Tuning a minibinder against a fungal kinase domain

How can a small protein cover exposed hydrocarbon while accommodating the charges beside it? The site considered here, on a fungal-type protein kinase domain-containing protein from Hypholoma sublateritium, mixes leucine-rich helical surface with glutamates, strands and a proline-rich loop. Every structure and outcome below is a model's prediction, untested in the laboratory.

Target sequence: MVQLIGYRFNGPNLCRLAKGMVGQDCTVLLAALGLILEEFEERPDGFRIEAIPPPDNDPLAEDVNIIFVIWASSRREPIPFKKVRRLPRMQEAKDFLRDKGFPEIDQWRLIRTYLD

Starting binder, 65 residues: MRLGNLTIIAVDAKDFSEKDVARIAAEAAREHSAENGGAPFNSEYAVVPMKKGTSKWFIGVRREQ

Co-folded model of the target and the binder:
Amino acid sequence: MVQLIGYRFNGPNLCRLAKGMVGQDCTVLLAALGLILEEFEERPDGFRIEAIPPPDNDPLAEDVNIIFVIWASSRREPIPFKKVRRLPRMQEAKDFLRDKGFPEIDQWRLIRTYLD
Amino acid sequence: MRLGNLTIIAVDAKDFSEKDVARIAAEAAREHSAENGGAPFNSEYAVVPMKKGTSKWFIGVRREQ
């Protein structure tokens, strides 16, 4: 059981992220995921993405659901979002995403999810 | 590289044609199936044009539903 806190990305936003990271259009989701994962795996300070279940209000959604992970823990007790927002990693994530084409990132909400 | 049920394999286009990539993708699905009791697996691939006219390929493999 792993608690994850971060930002939720759908398919279109994953393609937008990949475009920001490589500097050219990327409209195929498989390619976007490959580029993102490869880039993050090449760097010791790279970010982590994980597949997550679809949201409860749309359980039949076939859209890709990804969490861009800022904080992870093996403990089930939820960490307050206020504490996560104070982490140096939080600022690093926001700076990265702003630089890669998400200037609106300050308006995004954190999500909490649990994976096996 | 793994993401949920999806396995992604990066292939350097310098060494491979699209025909080669299609073959490798099909072989990967068969290998995953054999490793999993004959369960059916699907594969797909995508190309990304890279700087200086080279291309990078990605193969995705996952279990059929």

Each mutant is built on the incumbent, the best design so far, and compared with it. Substitutions always refer to the binder.

The first mutant, A46F, replaces an alanine resting against target L30. It appears to impair predicted binding severely and is discarded. The phenylalanine meets target V28 instead, and binder P49 loses its backbone hydrogen bond to target Q24. The ring is probably too bulky to let this strand lie close.

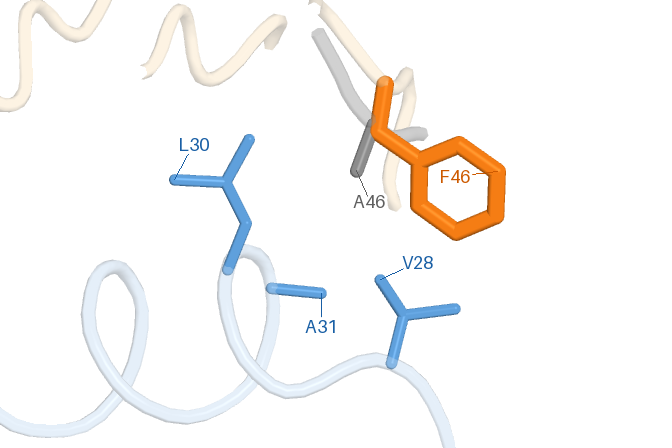
A46F near target V28, L30 and A31, with the old side chain gray, the new one orange and target residues blue. Dashes in these pictures mark polar contacts in a single prediction; the description keeps to bonds found in a majority of the models.

L6I/A10I changes two residues that only graze the target, at L33 and E38 respectively. Following these substitutions, the modelled complex is far less stable, and the incumbent stays. No reliable binding arrangement emerges, so the contacts cannot say which isoleucine is responsible.

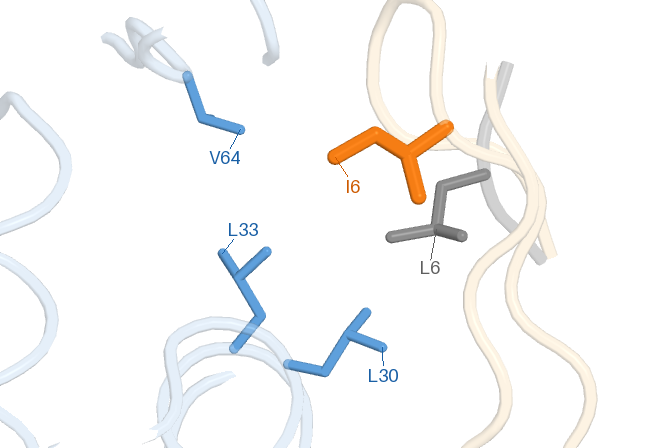
L6I with target L30, L33 and V64.

K56Y exchanges a lysine that lies against target E38 and forms a salt bridge with it. Predicted affinity is reduced, so the lysine stays. Tyrosine finds no lasting contact, and binder A46 leaves target L30. Losing the positive charge opposite the glutamate is the likely cost.

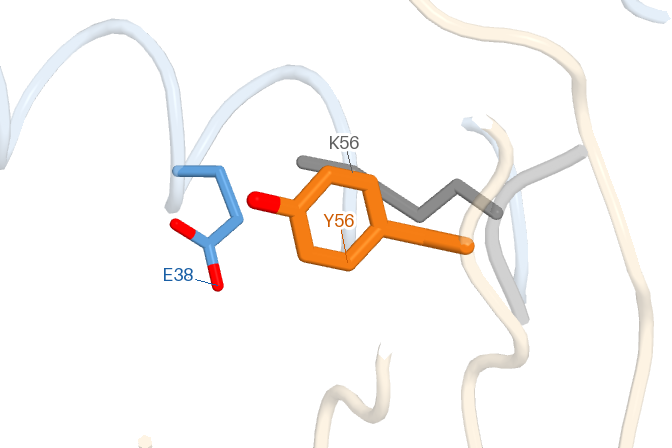
K56Y beside target E38.

L3I/I8R alters a leucine nestled among target L33, I49, E50, A51 and I66, and an isoleucine covering target L30, L33 and G34. Affinity is predicted to fall sharply, and neither is kept. The binder cannot be placed with confidence. Branching near the backbone may misfit the leucine's pocket, or arginine may bury a charge against hydrocarbon.

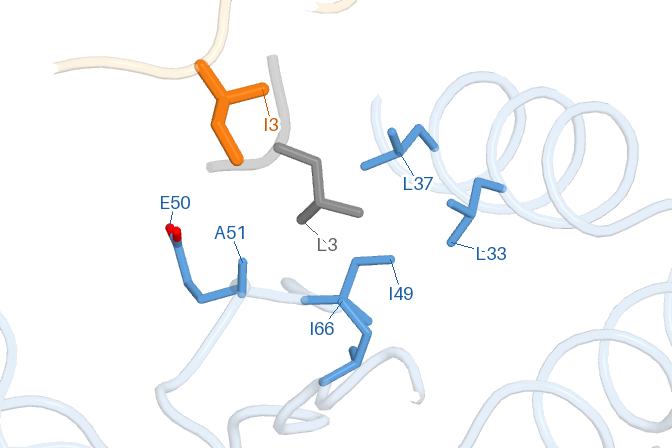
L3I, overlaid on the earlier pose, with target L33, L37, I49, E50, A51 and I66.

L3Q/M50H changes the same pocket leucine along with a methionine that brushes target Q24. In the model, engagement likely fades drastically, and the pair is dropped. Again there is no dependable pose. A polar amide would plausibly suit this greasy pocket poorly, although the histidine may contribute.

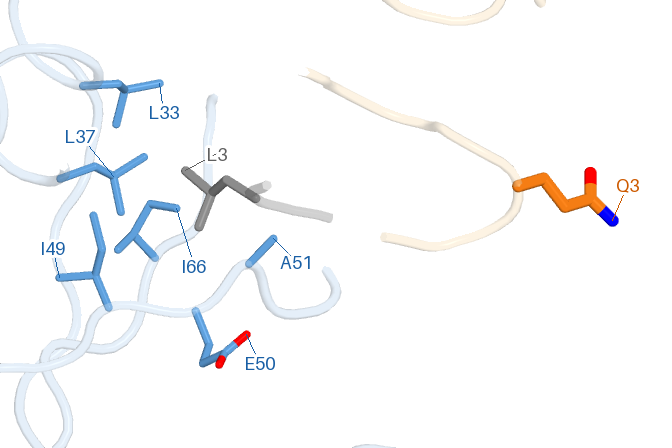
L3Q, overlaid on the earlier pose, among target L33, L37, I49, E50, A51 and I66.

L6M/F58H replaces the leucine skimming target L33 and a phenylalanine lying over target G34 and L35. Carrying both, the computed complex appears much less stable than the incumbent, which stands. Its geometry is uncertain. Glycine leaves room on a helix for a flat ring, and the smaller, more polar histidine may fill it badly, but its effect is not isolated.

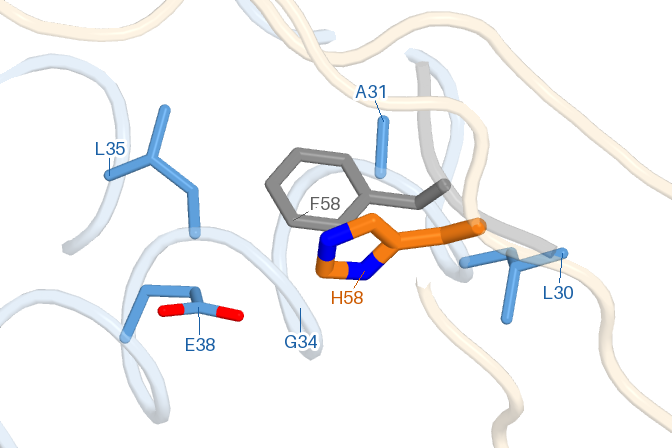
F58H with target L30, A31, G34, L35 and E38.

R62W replaces an arginine with no persistent target contact. It appears to improve predicted binding, and this mutant becomes the incumbent. Tryptophan settles against P59 and L60 in the target's loop, while binder L6 gains contact with that proline and binder E44 with that leucine. The broad indole probably extends the interface by covering exposed hydrocarbon.

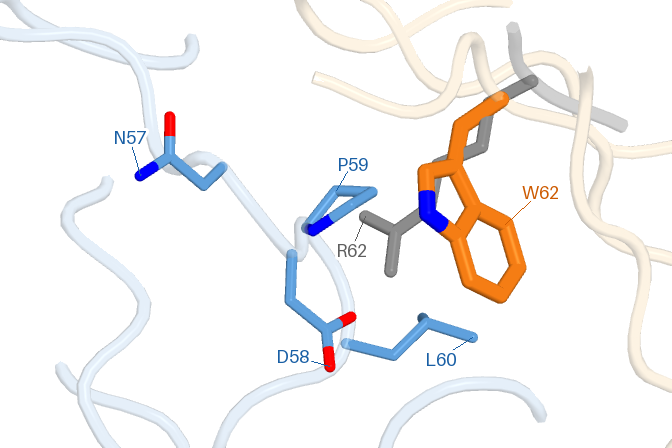
R62W beside target N57, D58, P59 and L60.

M1Y changes a methionine lying along target L37, E38 and E41. Following it, the modelled complex is far less stable, so methionine remains. Tyrosine touches the same residues, and binder W62 and Q65 even gain hydrogen bonds to target N57. The contacts do not explain the loss.

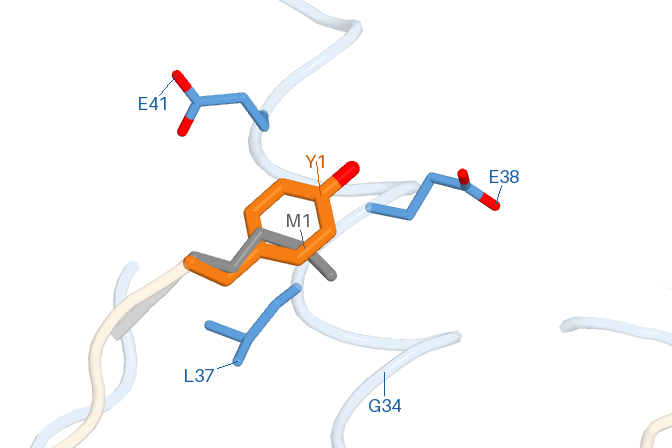
M1Y with target G34, L37, E38 and E41.

In R2T/L6A/I8L/V48Y, the original arginine grazes target L37, the leucine meets target P59, the isoleucine covers target L30, L33 and G34, and the valine touches target L35. Predicted affinity is greatly reduced, and all are discarded. No trustworthy pose results. Reshaping several hydrophobic contacts at once may spoil the fit, with no single substitution identifiable as the cause.

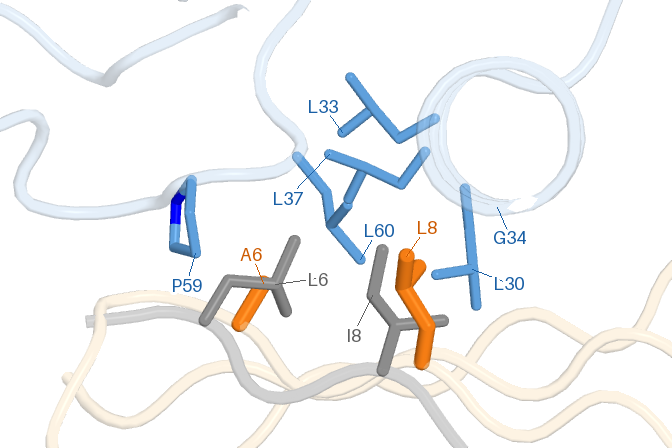
I8L and L6A, overlaid on the earlier pose, with target L30, L33, G34, L37, P59 and L60.

A10K/Q65G replaces an alanine just reaching target E38 and a glutamine resting on target N57. Predicted affinity will probably stay about the same, so the incumbent is retained. The lysine forms a salt bridge with target E38, while glycine loses the loop contact. These effects may cancel, or both may be small.

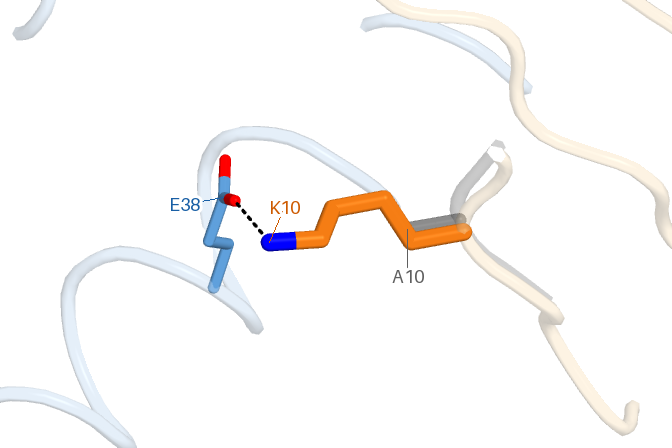
A10K beside target E38.

G4D/Q65H alters a loop glycine that skims target A51 and the glutamine against target N57. Modelled engagement likely fades markedly, and neither is adopted. Neither new residue holds a contact, and the binder shifts: its L3 leaves target L33, and its L6 leaves target P59. The loop may need glycine's flexibility, though the histidine cannot be excluded.

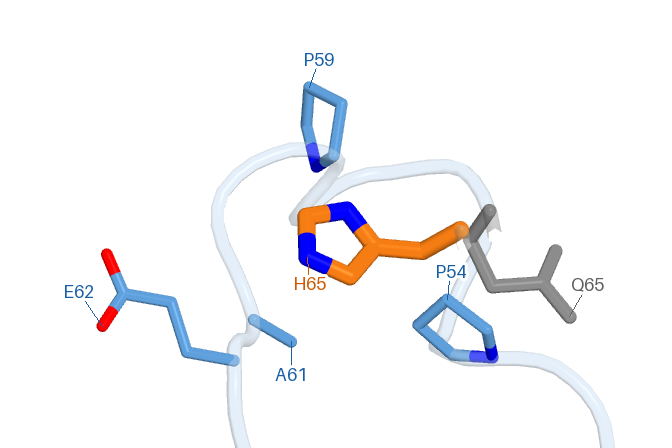
Q65H, with the old binder overlaid on the new pose, and target P54, P59, A61 and E62.

In E44Q/A46T/E64R/Q65N, the original E44 touches target L60, A46 touches target L30 and A31, E64 has no regular partner, and Q65 meets target N57. Carrying these substitutions, the computed complex appears more stable, making this the incumbent. Binder Q44 adds target L30, T46 adds target V28, and N65 hydrogen bonds to target N57, while R64 stays free. Closer packing and less negative charge facing an acidic target may both help, but the credit cannot be divided.

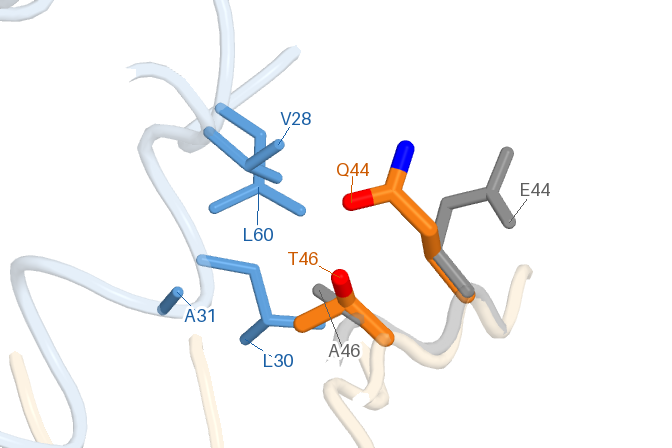
A46T and E44Q with target V28, L30, A31 and L60.

V21A/V48A shortens a helix valine with no lasting target contact and a strand valine against target A31 and L35. The pair appears to improve predicted binding and is carried forward. Binder A21 remains uninvolved, and A48 keeps both partners. Binder P49 trades its hydrogen bond to target Q24 for packing, and L3 regains target A51. A smaller residue at 48 may let the strand sit closer, though an indirect effect from 21 is possible.

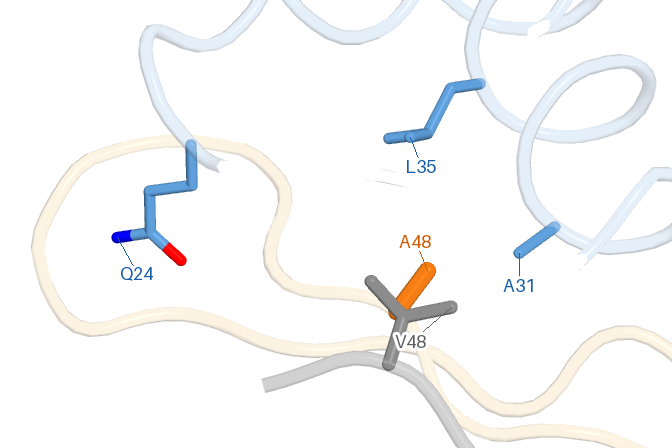
V48A with target Q24, A31 and L35.

In N5I/A10V/A48T/N65Q, the original N5 rests on target P55, A48 meets target A31 and L35, and A10 and N65 lightly touch target E38 and N57 respectively. Following these substitutions, the modelled complex is much less stable, and the incumbent stands. Binder I5 and Q65 hold no contacts, V10 still only grazes, and T48 loses target L35. Binder L3, L6 and P49 also lose contacts, suggesting a widely disturbed fit.

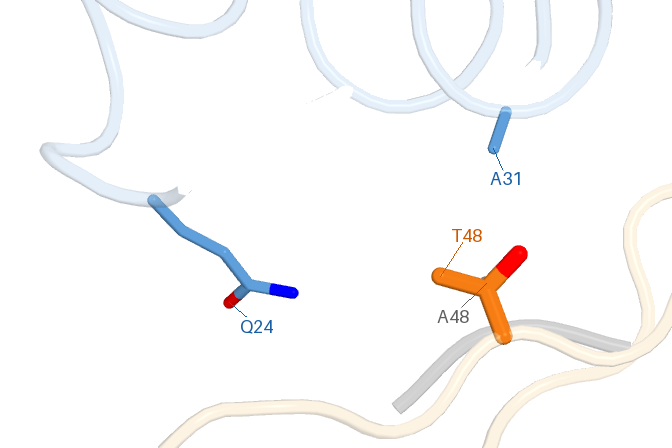
A48T, with the old binder overlaid on the new pose, and target Q24 and A31.

A48I/K56Q/R63Q/N65R changes the alanine against target A31 and L35, the lysine paired with target E38, and two residues brushing target N57. Predicted affinity is sharply reduced, so none is kept. Binder I48 retains both partners, Q56 offers a hydrogen bond in place of the salt bridge, Q63 loses contact, and R65 skims target P55 and D56. Lost charge pairing and added bulk are plausible causes, consistent with earlier mutants.

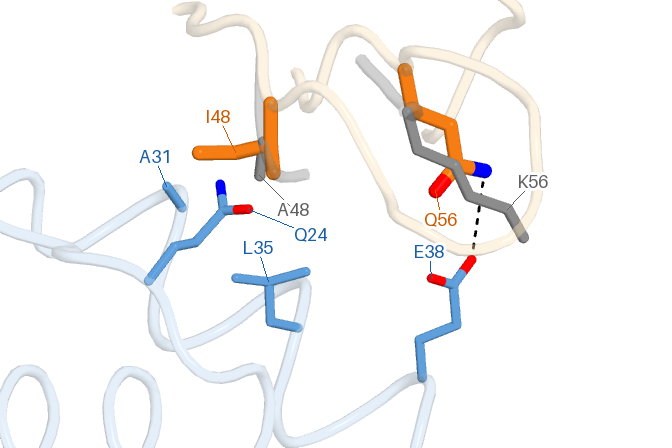
A48I and K56Q with target Q24, A31, L35 and E38.

T46S removes a methyl group from the threonine against target V28, L30 and A31. Predicted affinity will probably stay put, and threonine is retained. Serine only brushes those residues. Elsewhere, binder N5 gains a hydrogen bond to the backbone of target D56, while binder K51 approaches the like-charged target K100. The methyl seems dispensable, or its loss is offset.

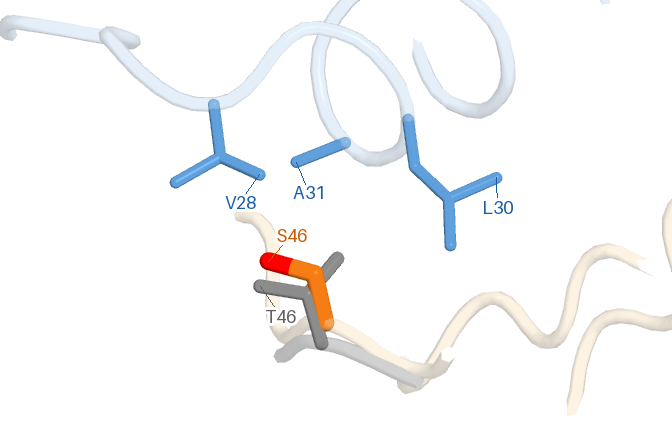
T46S with target V28, L30 and A31.

The best design therefore carries V21A/E44Q/A46T/V48A/R62W/E64R/Q65N. It is predicted to bind far better than the starting design, with a confidently modelled interface.

Final binder: MRLGNLTIIAVDAKDFSEKDAARIAAEAAREHSAENGGAPFNSQYTVAPMKKGTSKWFIGVWRRN

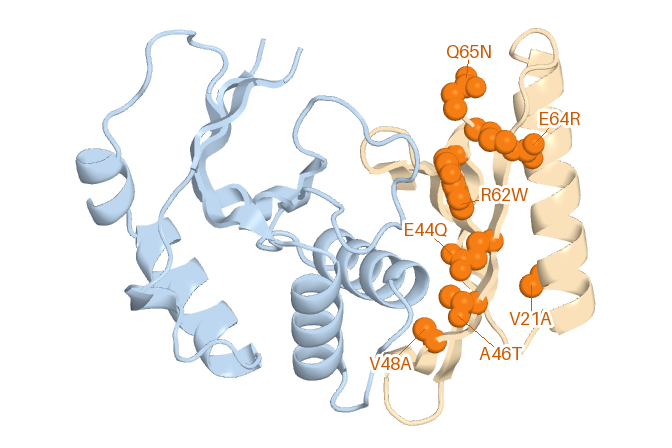
The final complex, with the target pale blue, the binder pale orange and side chains that differ from the start as orange spheres.

The predictions favor a closely fitted hydrophobic face. Binder L3 fills the pocket around target L33, I49 and I66, I8 covers target L30 and L33, and F58 lies over target G34 and L35. These three were changed only in combinations, but every such mutant fared far worse. Methionine is preferred to tyrosine at binder position 1, along target L37 and E41.

Against the target's helix, the models favor small residues: threonine or serine at binder position 46 and, less certainly, alanine at 48. Against target P59 and L60, they favor tryptophan at 62, the only gain traced to a single substitution, with binder L6 and Q44 alongside. Target E38 is best met by lysine at 56, while an additional lysine at 10 shows no clear benefit. The predictions argue against bulky rings at 46 or 48, polar or charged residues in the hydrophobic center, and giving up the salt bridge.